Bacteriohemerythrin from Spirulina subsalsa belongs to a family of helical proteins known for holding oxygen at a pair of iron atoms. The site studied here lay on its helices, where aromatic and aliphatic side chains were bordered by charged and polar ones. Every statement about binding below rests on computed structures and outcomes, with no experimental measurement behind it.

Target sequence: MPAWNDSMKIGIPEIDQQHKQLIDQMDLLVQALRNNQGKAEVQKIVSFLEVYVNEHFGFEEECMHRYRCPVASQNKNAHQKFIQNLREIQVELKHNEPSLLVVLKVNENLLDWFINHIRKIDTQLQPCMMNGVPSSRE

Starting minibinder sequence: QNFPPSMFQLLEDPNGEGEPLGAFVMRDRVVVFAISTLDKLTFDLRRREADEIVREVRRRFPGVSPEVLRQLLRFVEEVFRQ

Predicted complex (target, then binder):
């Protein structure tokens, strides 16, 4: 059963596509760990997640800043927590054999966390863009 | 410009030679990165041509095999076609 669901769309097509890509890759990571697909395959998925999520977060943070979204600081803090969670999982995978505990961490601290973040914070972006005045402030 | 939503590719030599790369399109940029180190290059598609991108990647990642560079060229050319 795929982790992505069209009800997770926030109404900004490019961001919706990026969210789907990230969720699909996190689901692939869970499956790779459950199926014991080896460190090289796991590394490829994690390397993609790290680079892609940082580009995605940068774009989203720029949008929220530009439109003065009230949750912009909350969003940035949440993104830093996600990066920390991803880093901790990378370190664990580098030094340890994959275990059920790592699978649960990926599900809880990456996949479920990100889905909840979309629902609670990212959904506030479209209203800001429709009602806000773009800003060049820093 | 209408880029495909899932334009991402793993670029690796089938013989295992050299460093594998990842590449993806986000907005109007191509991001190319080394799988093992996460070092990356970002190219504005409106300002770069495919040959320039491949040449810069070769310069920055000298451990990448010719086959991976050929795969990168095909990926970038496909992106420009869309």

The binder presented four strands and nearby loops to the site. Each round made one substitution in the incumbent, the best design up to that point.

In the first round, the binder with K40L was predicted to underperform the incumbent. K40, on the fourth strand, had formed a salt bridge with target E55, whereas leucine hardly reached that residue. A hydrocarbon side chain cannot pair with a carboxylate, which probably accounted for the loss.

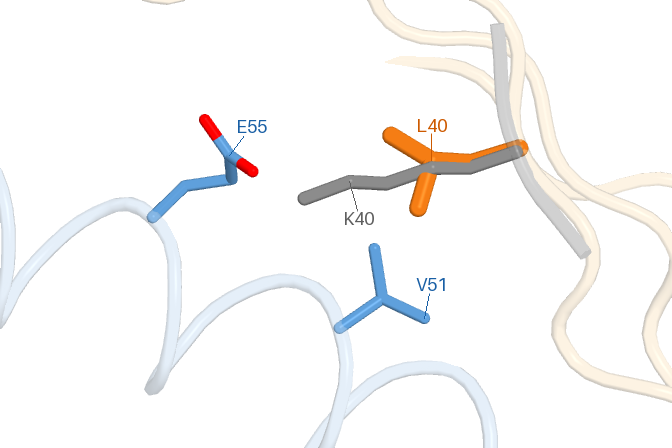
Binder K40L beside target V51 and E55, with the old side chain in gray, the new one in orange and target residues in blue. Dashes in these pictures mark polar contacts in a single prediction; the text counts only contacts that most of the models share.

With the incumbent as the baseline, R27K left predicted affinity unchanged. The loop arginine had rested against target E14 and F59. Lysine kept both contacts and added a backbone hydrogen bond to E14, so one long, positive side chain appeared to serve as well as another. Arginine stayed.

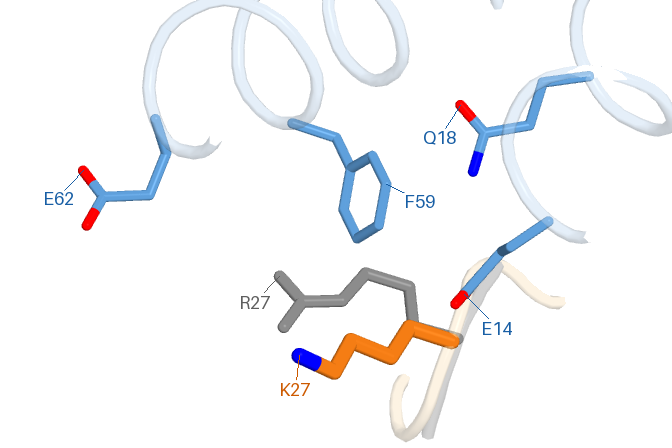
Binder R27K with target E14, Q18, F59 and E62.

Modelled affinity following F24M fell far below the incumbent's. From the second strand, F24 had lain against target F48, V51, Y52 and E55, and with methionine no reliable bound arrangement emerged. Methionine is hydrophobic but flexible, and it presumably could not reproduce the ring's broad, rigid face.

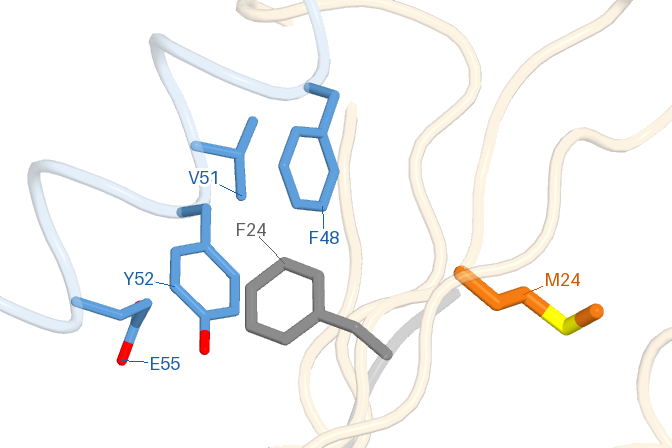
Binder F24M, superimposed on the incumbent's pose, with target F48, V51, Y52 and E55.

The binder with E12N was expected to bind less well than the incumbent. The loop glutamate had formed a salt bridge with target K44, which the shorter, neutral asparagine only grazed. Polarity alone seemed insufficient here.

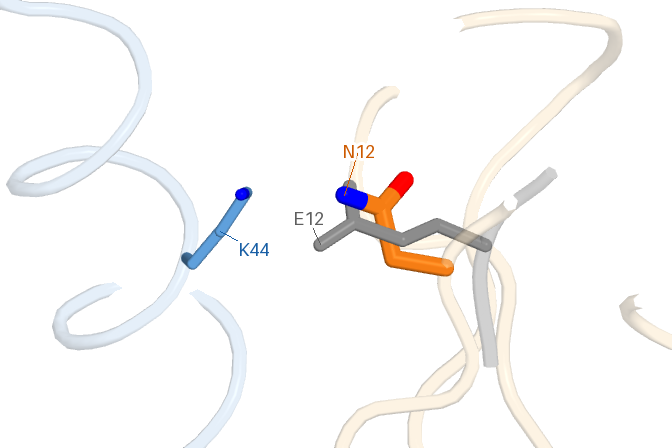
Binder E12N near target K44.

Relative to the incumbent, F24W sharply lowered predicted affinity. The phenylalanine's seat on target F48, V51, Y52 and E55 gave way to an uncertain placement of the whole binder. Tryptophan preserved aromatic character, suggesting that its larger double ring was the wrong shape for the space.

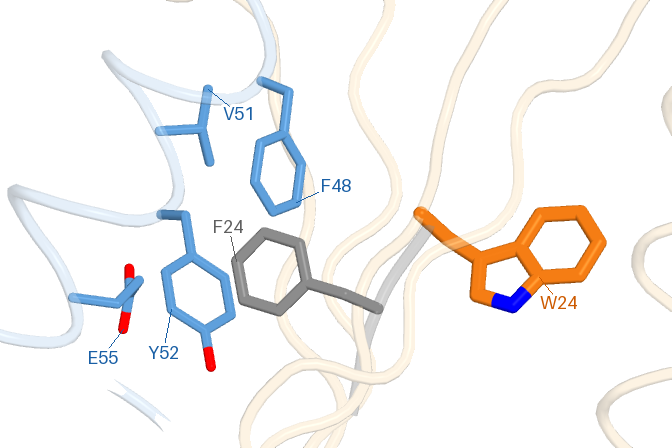
Binder F24W, superimposed on the incumbent's pose, with target F48, V51, Y52 and E55.

Computed affinity after E12F decreased against the incumbent. The salt bridge to target K44 disappeared, and the ring scarcely met the lysine. The substitution apparently surrendered a charge pair without gaining useful nonpolar contact.

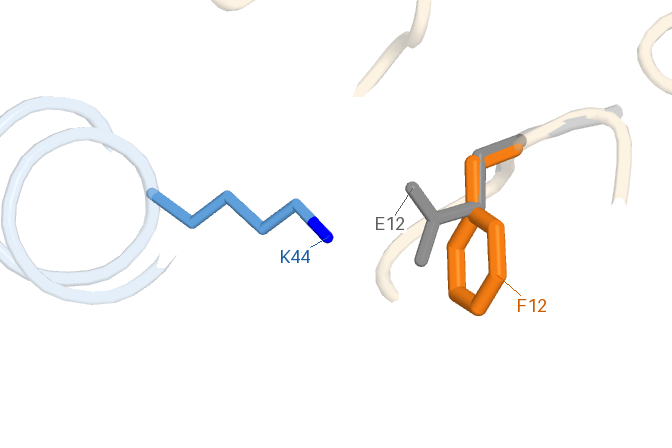
Binder E12F near target K44.

The binder carrying F33L was predicted to fall far short of the incumbent. F33, on the third strand, had covered target S47, F48 and V51, and the leucine variant could not be placed with confidence. A smaller, branched side chain probably left too much of this patch uncovered.

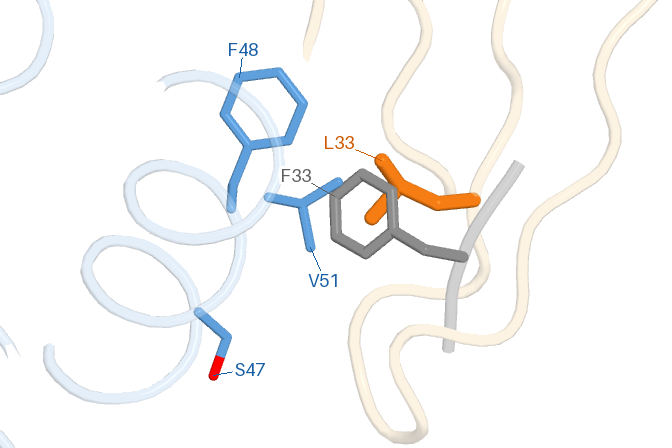
Binder F33L with target S47, F48 and V51.

Taking the incumbent as the baseline, F33Y raised predicted affinity. Tyrosine kept the ring against target S47, F48 and V51. Elsewhere, binder E12 added close packing to its salt bridge with target K44, while binder I35 lost its packing against target S47. No hydrogen bond from the new hydroxyl to the target was seen, so the contacts did not fully explain the gain. The F33Y design became the incumbent.

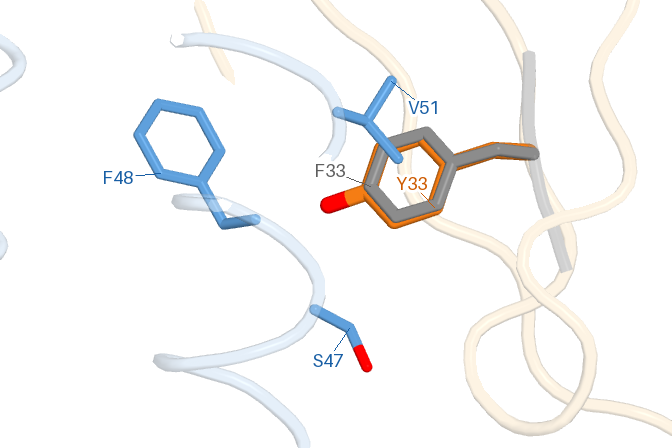
Binder F33Y with target S47, F48 and V51.

Expected affinity following M26S dropped steeply from that of the new incumbent. M26, on the second strand, had extended among target Q18, Y52, E55 and H56, and serine yielded no dependable model of the complex. Methionine can adapt to an irregular surface and bury both aromatic faces and the carbon portions of polar side chains. Serine was probably too short and too polar for that task.

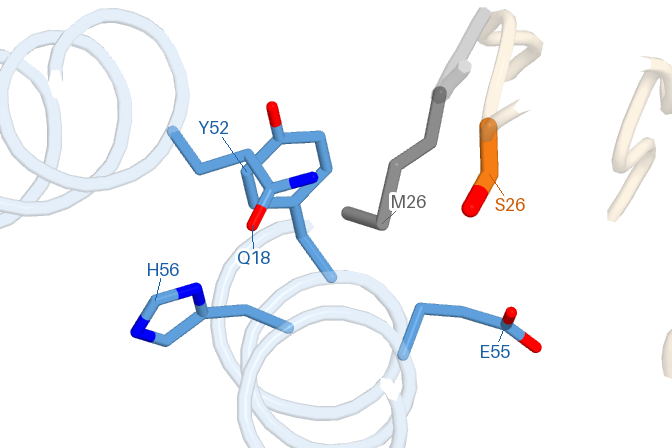
Binder M26S with target Q18, Y52, E55 and H56.

The binder with I35L trailed the incumbent in predicted binding. The loop isoleucine had packed against target Q43 and K44 and made a backbone hydrogen bond to S47. Leucine retained only the K44 contact, and a new contact between binder L38 and target V51 did not compensate. Because these side chains are isomers, the result suggested that branching near the backbone helped position the loop.

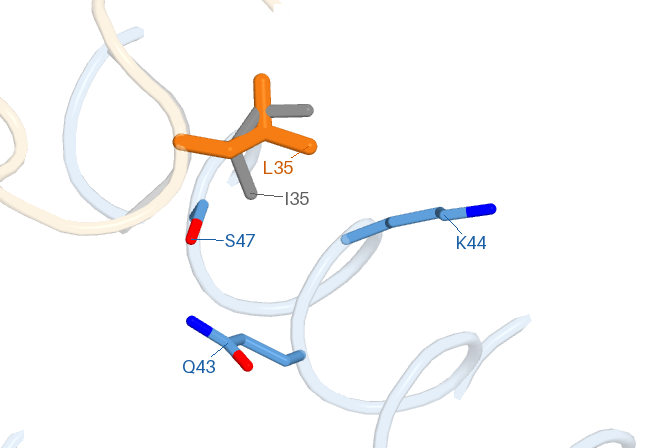
Binder I35L with target Q43, K44 and S47.

Against the incumbent, F24Y greatly reduced modelled affinity. Tyrosine still met target F48, V51 and Y52, but now hydrogen-bonded to E55 instead of packing against it. Binder V31 also lost its packing on target E55, and binder E12 its packing on target K44, although binder L38 reached target V51. Accommodating the hydroxyl may have disturbed a close fit, at a cost the hydrogen bond did not repay. The same exchange that had helped at binder position 33 was thus unfavorable here.

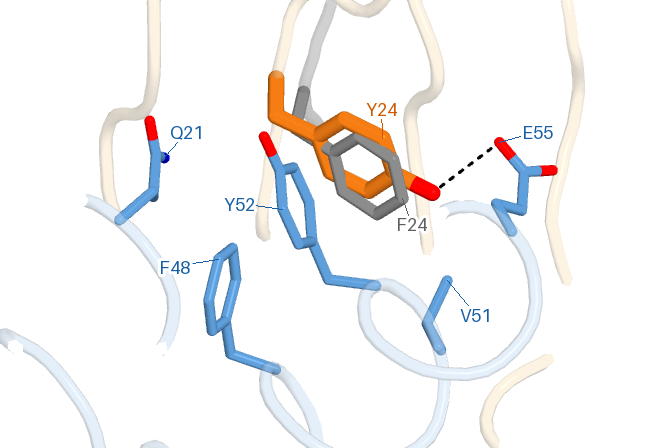
Binder F24Y with target Q21, F48, V51, Y52 and E55.

Predicted affinity after F24N was far lower than the incumbent's. Where phenylalanine had rested on target V51, Y52 and their neighbors, the small amide supported no convincing bound pose. Together with the methionine, tryptophan and tyrosine variants, this pointed to a need for both the shape and the nonpolar character of a plain phenyl ring.

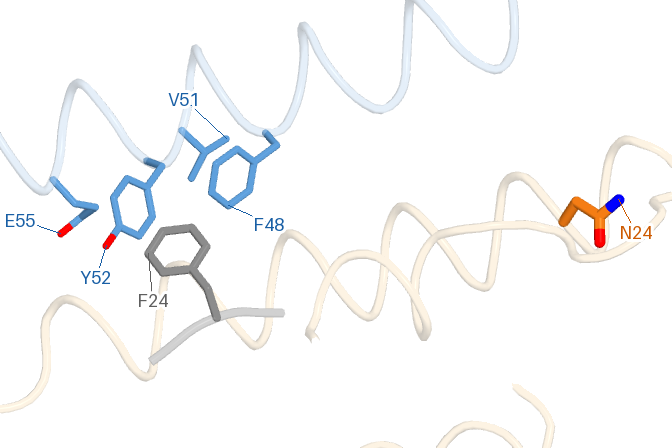
Binder F24N, superimposed on the incumbent's pose, with target F48, V51, Y52 and E55.

The binder bearing E12Y was computed to bind more weakly than the incumbent. Glutamate had both packed against target K44 and paired with its charge, whereas tyrosine made no persistent contact with the target. As with phenylalanine, a ring seemed poorly placed to engage the lysine.

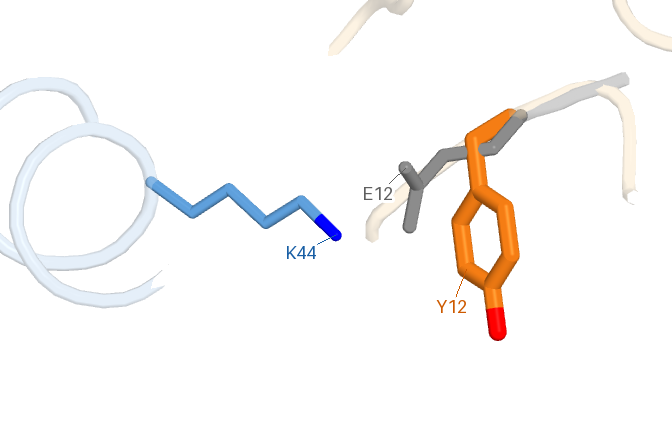
Binder E12Y near target K44.

With the incumbent as the reference, R27N held predicted affinity near baseline. In this incumbent, the arginine packed against target E14 and F59 and formed salt bridges with E14 and E62. Asparagine kept only the F59 contact and added a hydrogen bond to target Q18. Either the new bond offset the losses or those salt bridges contributed little, as is common where water competes for charges. Arginine was retained.

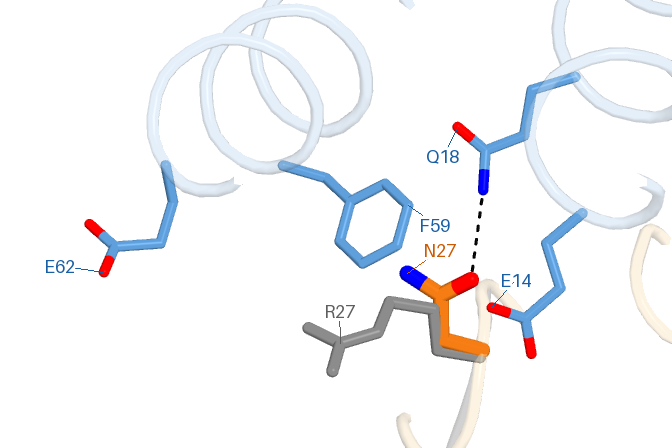
Binder R27N with target E14, Q18, F59 and E62.

Modelled affinity following E12L was maintained at about the incumbent's level. Leucine gave up the salt bridge but still packed against target K44, whose long carbon chain offers a nonpolar surface. Asparagine, phenylalanine and tyrosine had all largely lost touch with that lysine, so sustained contact appeared to matter more than charge itself. Glutamate remained in place.

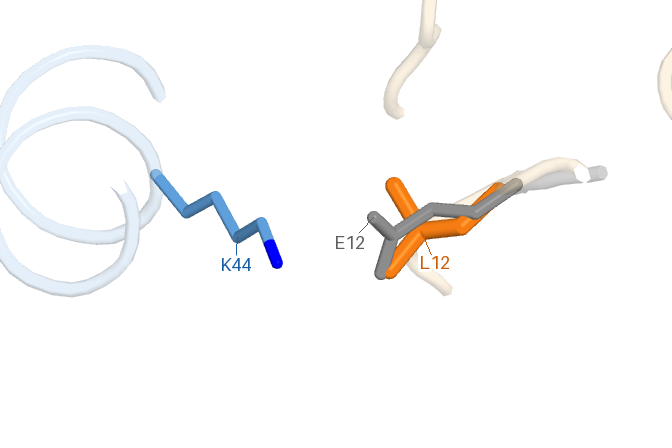
Binder E12L near target K44.

The binder with L38V was predicted to outbind the incumbent. On the fourth strand, leucine had touched target S47 and E50, and valine kept both while also meeting V51. Its compact, beta-branched side chain suits a strand and may have let the surfaces settle closer. The V51 contact was unlikely to be the whole explanation, since leucine had also made it in the I35L and F24Y variants. This design, carrying F33Y and L38V, became the incumbent.

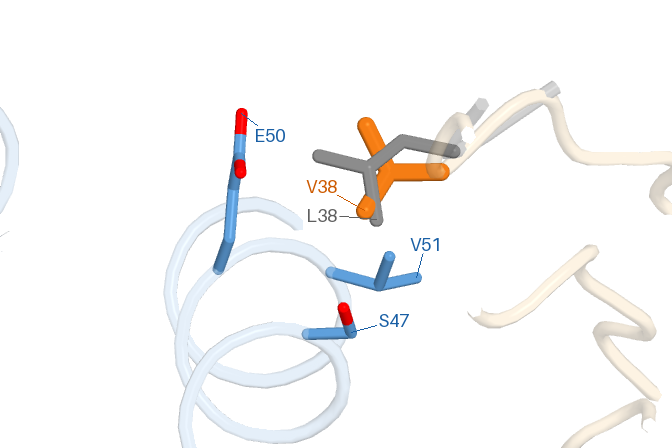
Binder L38V with target S47, E50 and V51.

Compared with that incumbent, K40H kept expected affinity roughly level. Histidine exchanged the salt bridge to target E55 for packing against V51, and binder F24 regained a contact with target F48 that the incumbent lacked. These gains may have balanced the lost charge pair, whereas leucine at this position had offered no replacement. Lysine was kept.

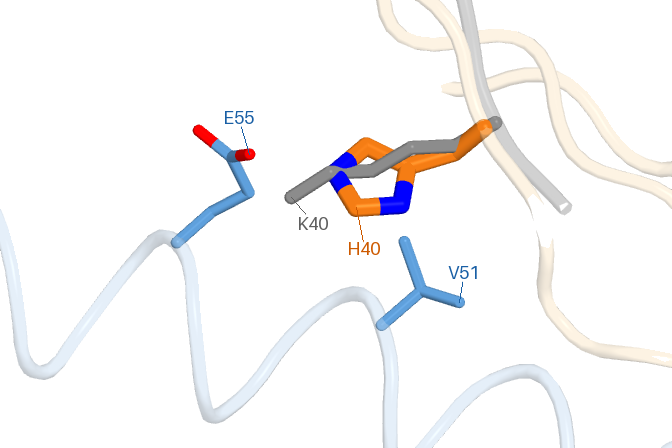
Binder K40H with target V51 and E55.

The best design overall was therefore the starting binder with F33Y and L38V. Its predicted binding was far better than that of the start, and its interface was modelled with confidence.

Final binder sequence: QNFPPSMFQLLEDPNGEGEPLGAFVMRDRVVVYAISTVDKLTFDLRRREADEIVREVRRRFPGVSPEVLRQLLRFVEEVFRQ

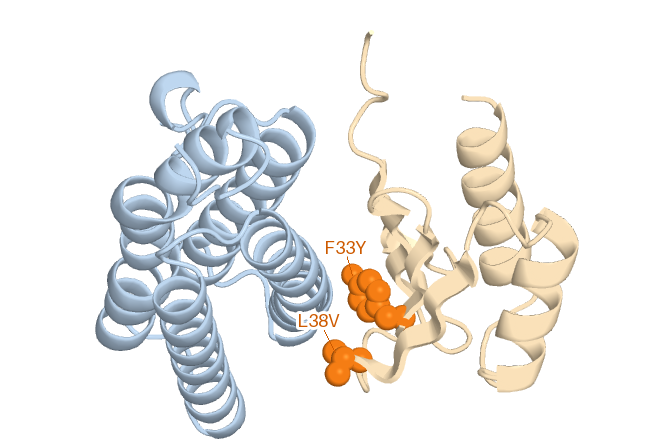
The whole final complex, with the target in pale blue, the binder in pale orange and the side chains that differ from the start as orange spheres.

The predictions favored a binder that closely covered the target surface around F48, V51 and Y52, with binder positions 24, 26 and 33 carrying the interface. Position 24 called for phenylalanine, since flexible, larger and more polar replacements all fared far worse. Position 26 favored methionine's long, nonpolar reach toward target Y52 and H56 over a small polar group. Position 33 favored an aromatic ring over target S47, F48 and V51, preferably tyrosine. Beside this core, beta-branched isoleucine at binder position 35 and valine at 38 were each preferred to leucine.

The charged positions allowed more freedom. Binder position 12 favored glutamate or leucine in contact with target K44, and position 40 either lysine paired with target E55 or histidine against V51. Position 27 accepted arginine, lysine or asparagine, all touching target F59. The predictions argued against shrinking the central hydrophobic side chains, enlarging the ring at binder position 24 or adding a hydroxyl to it, and giving up a salt bridge without another contact to take its place.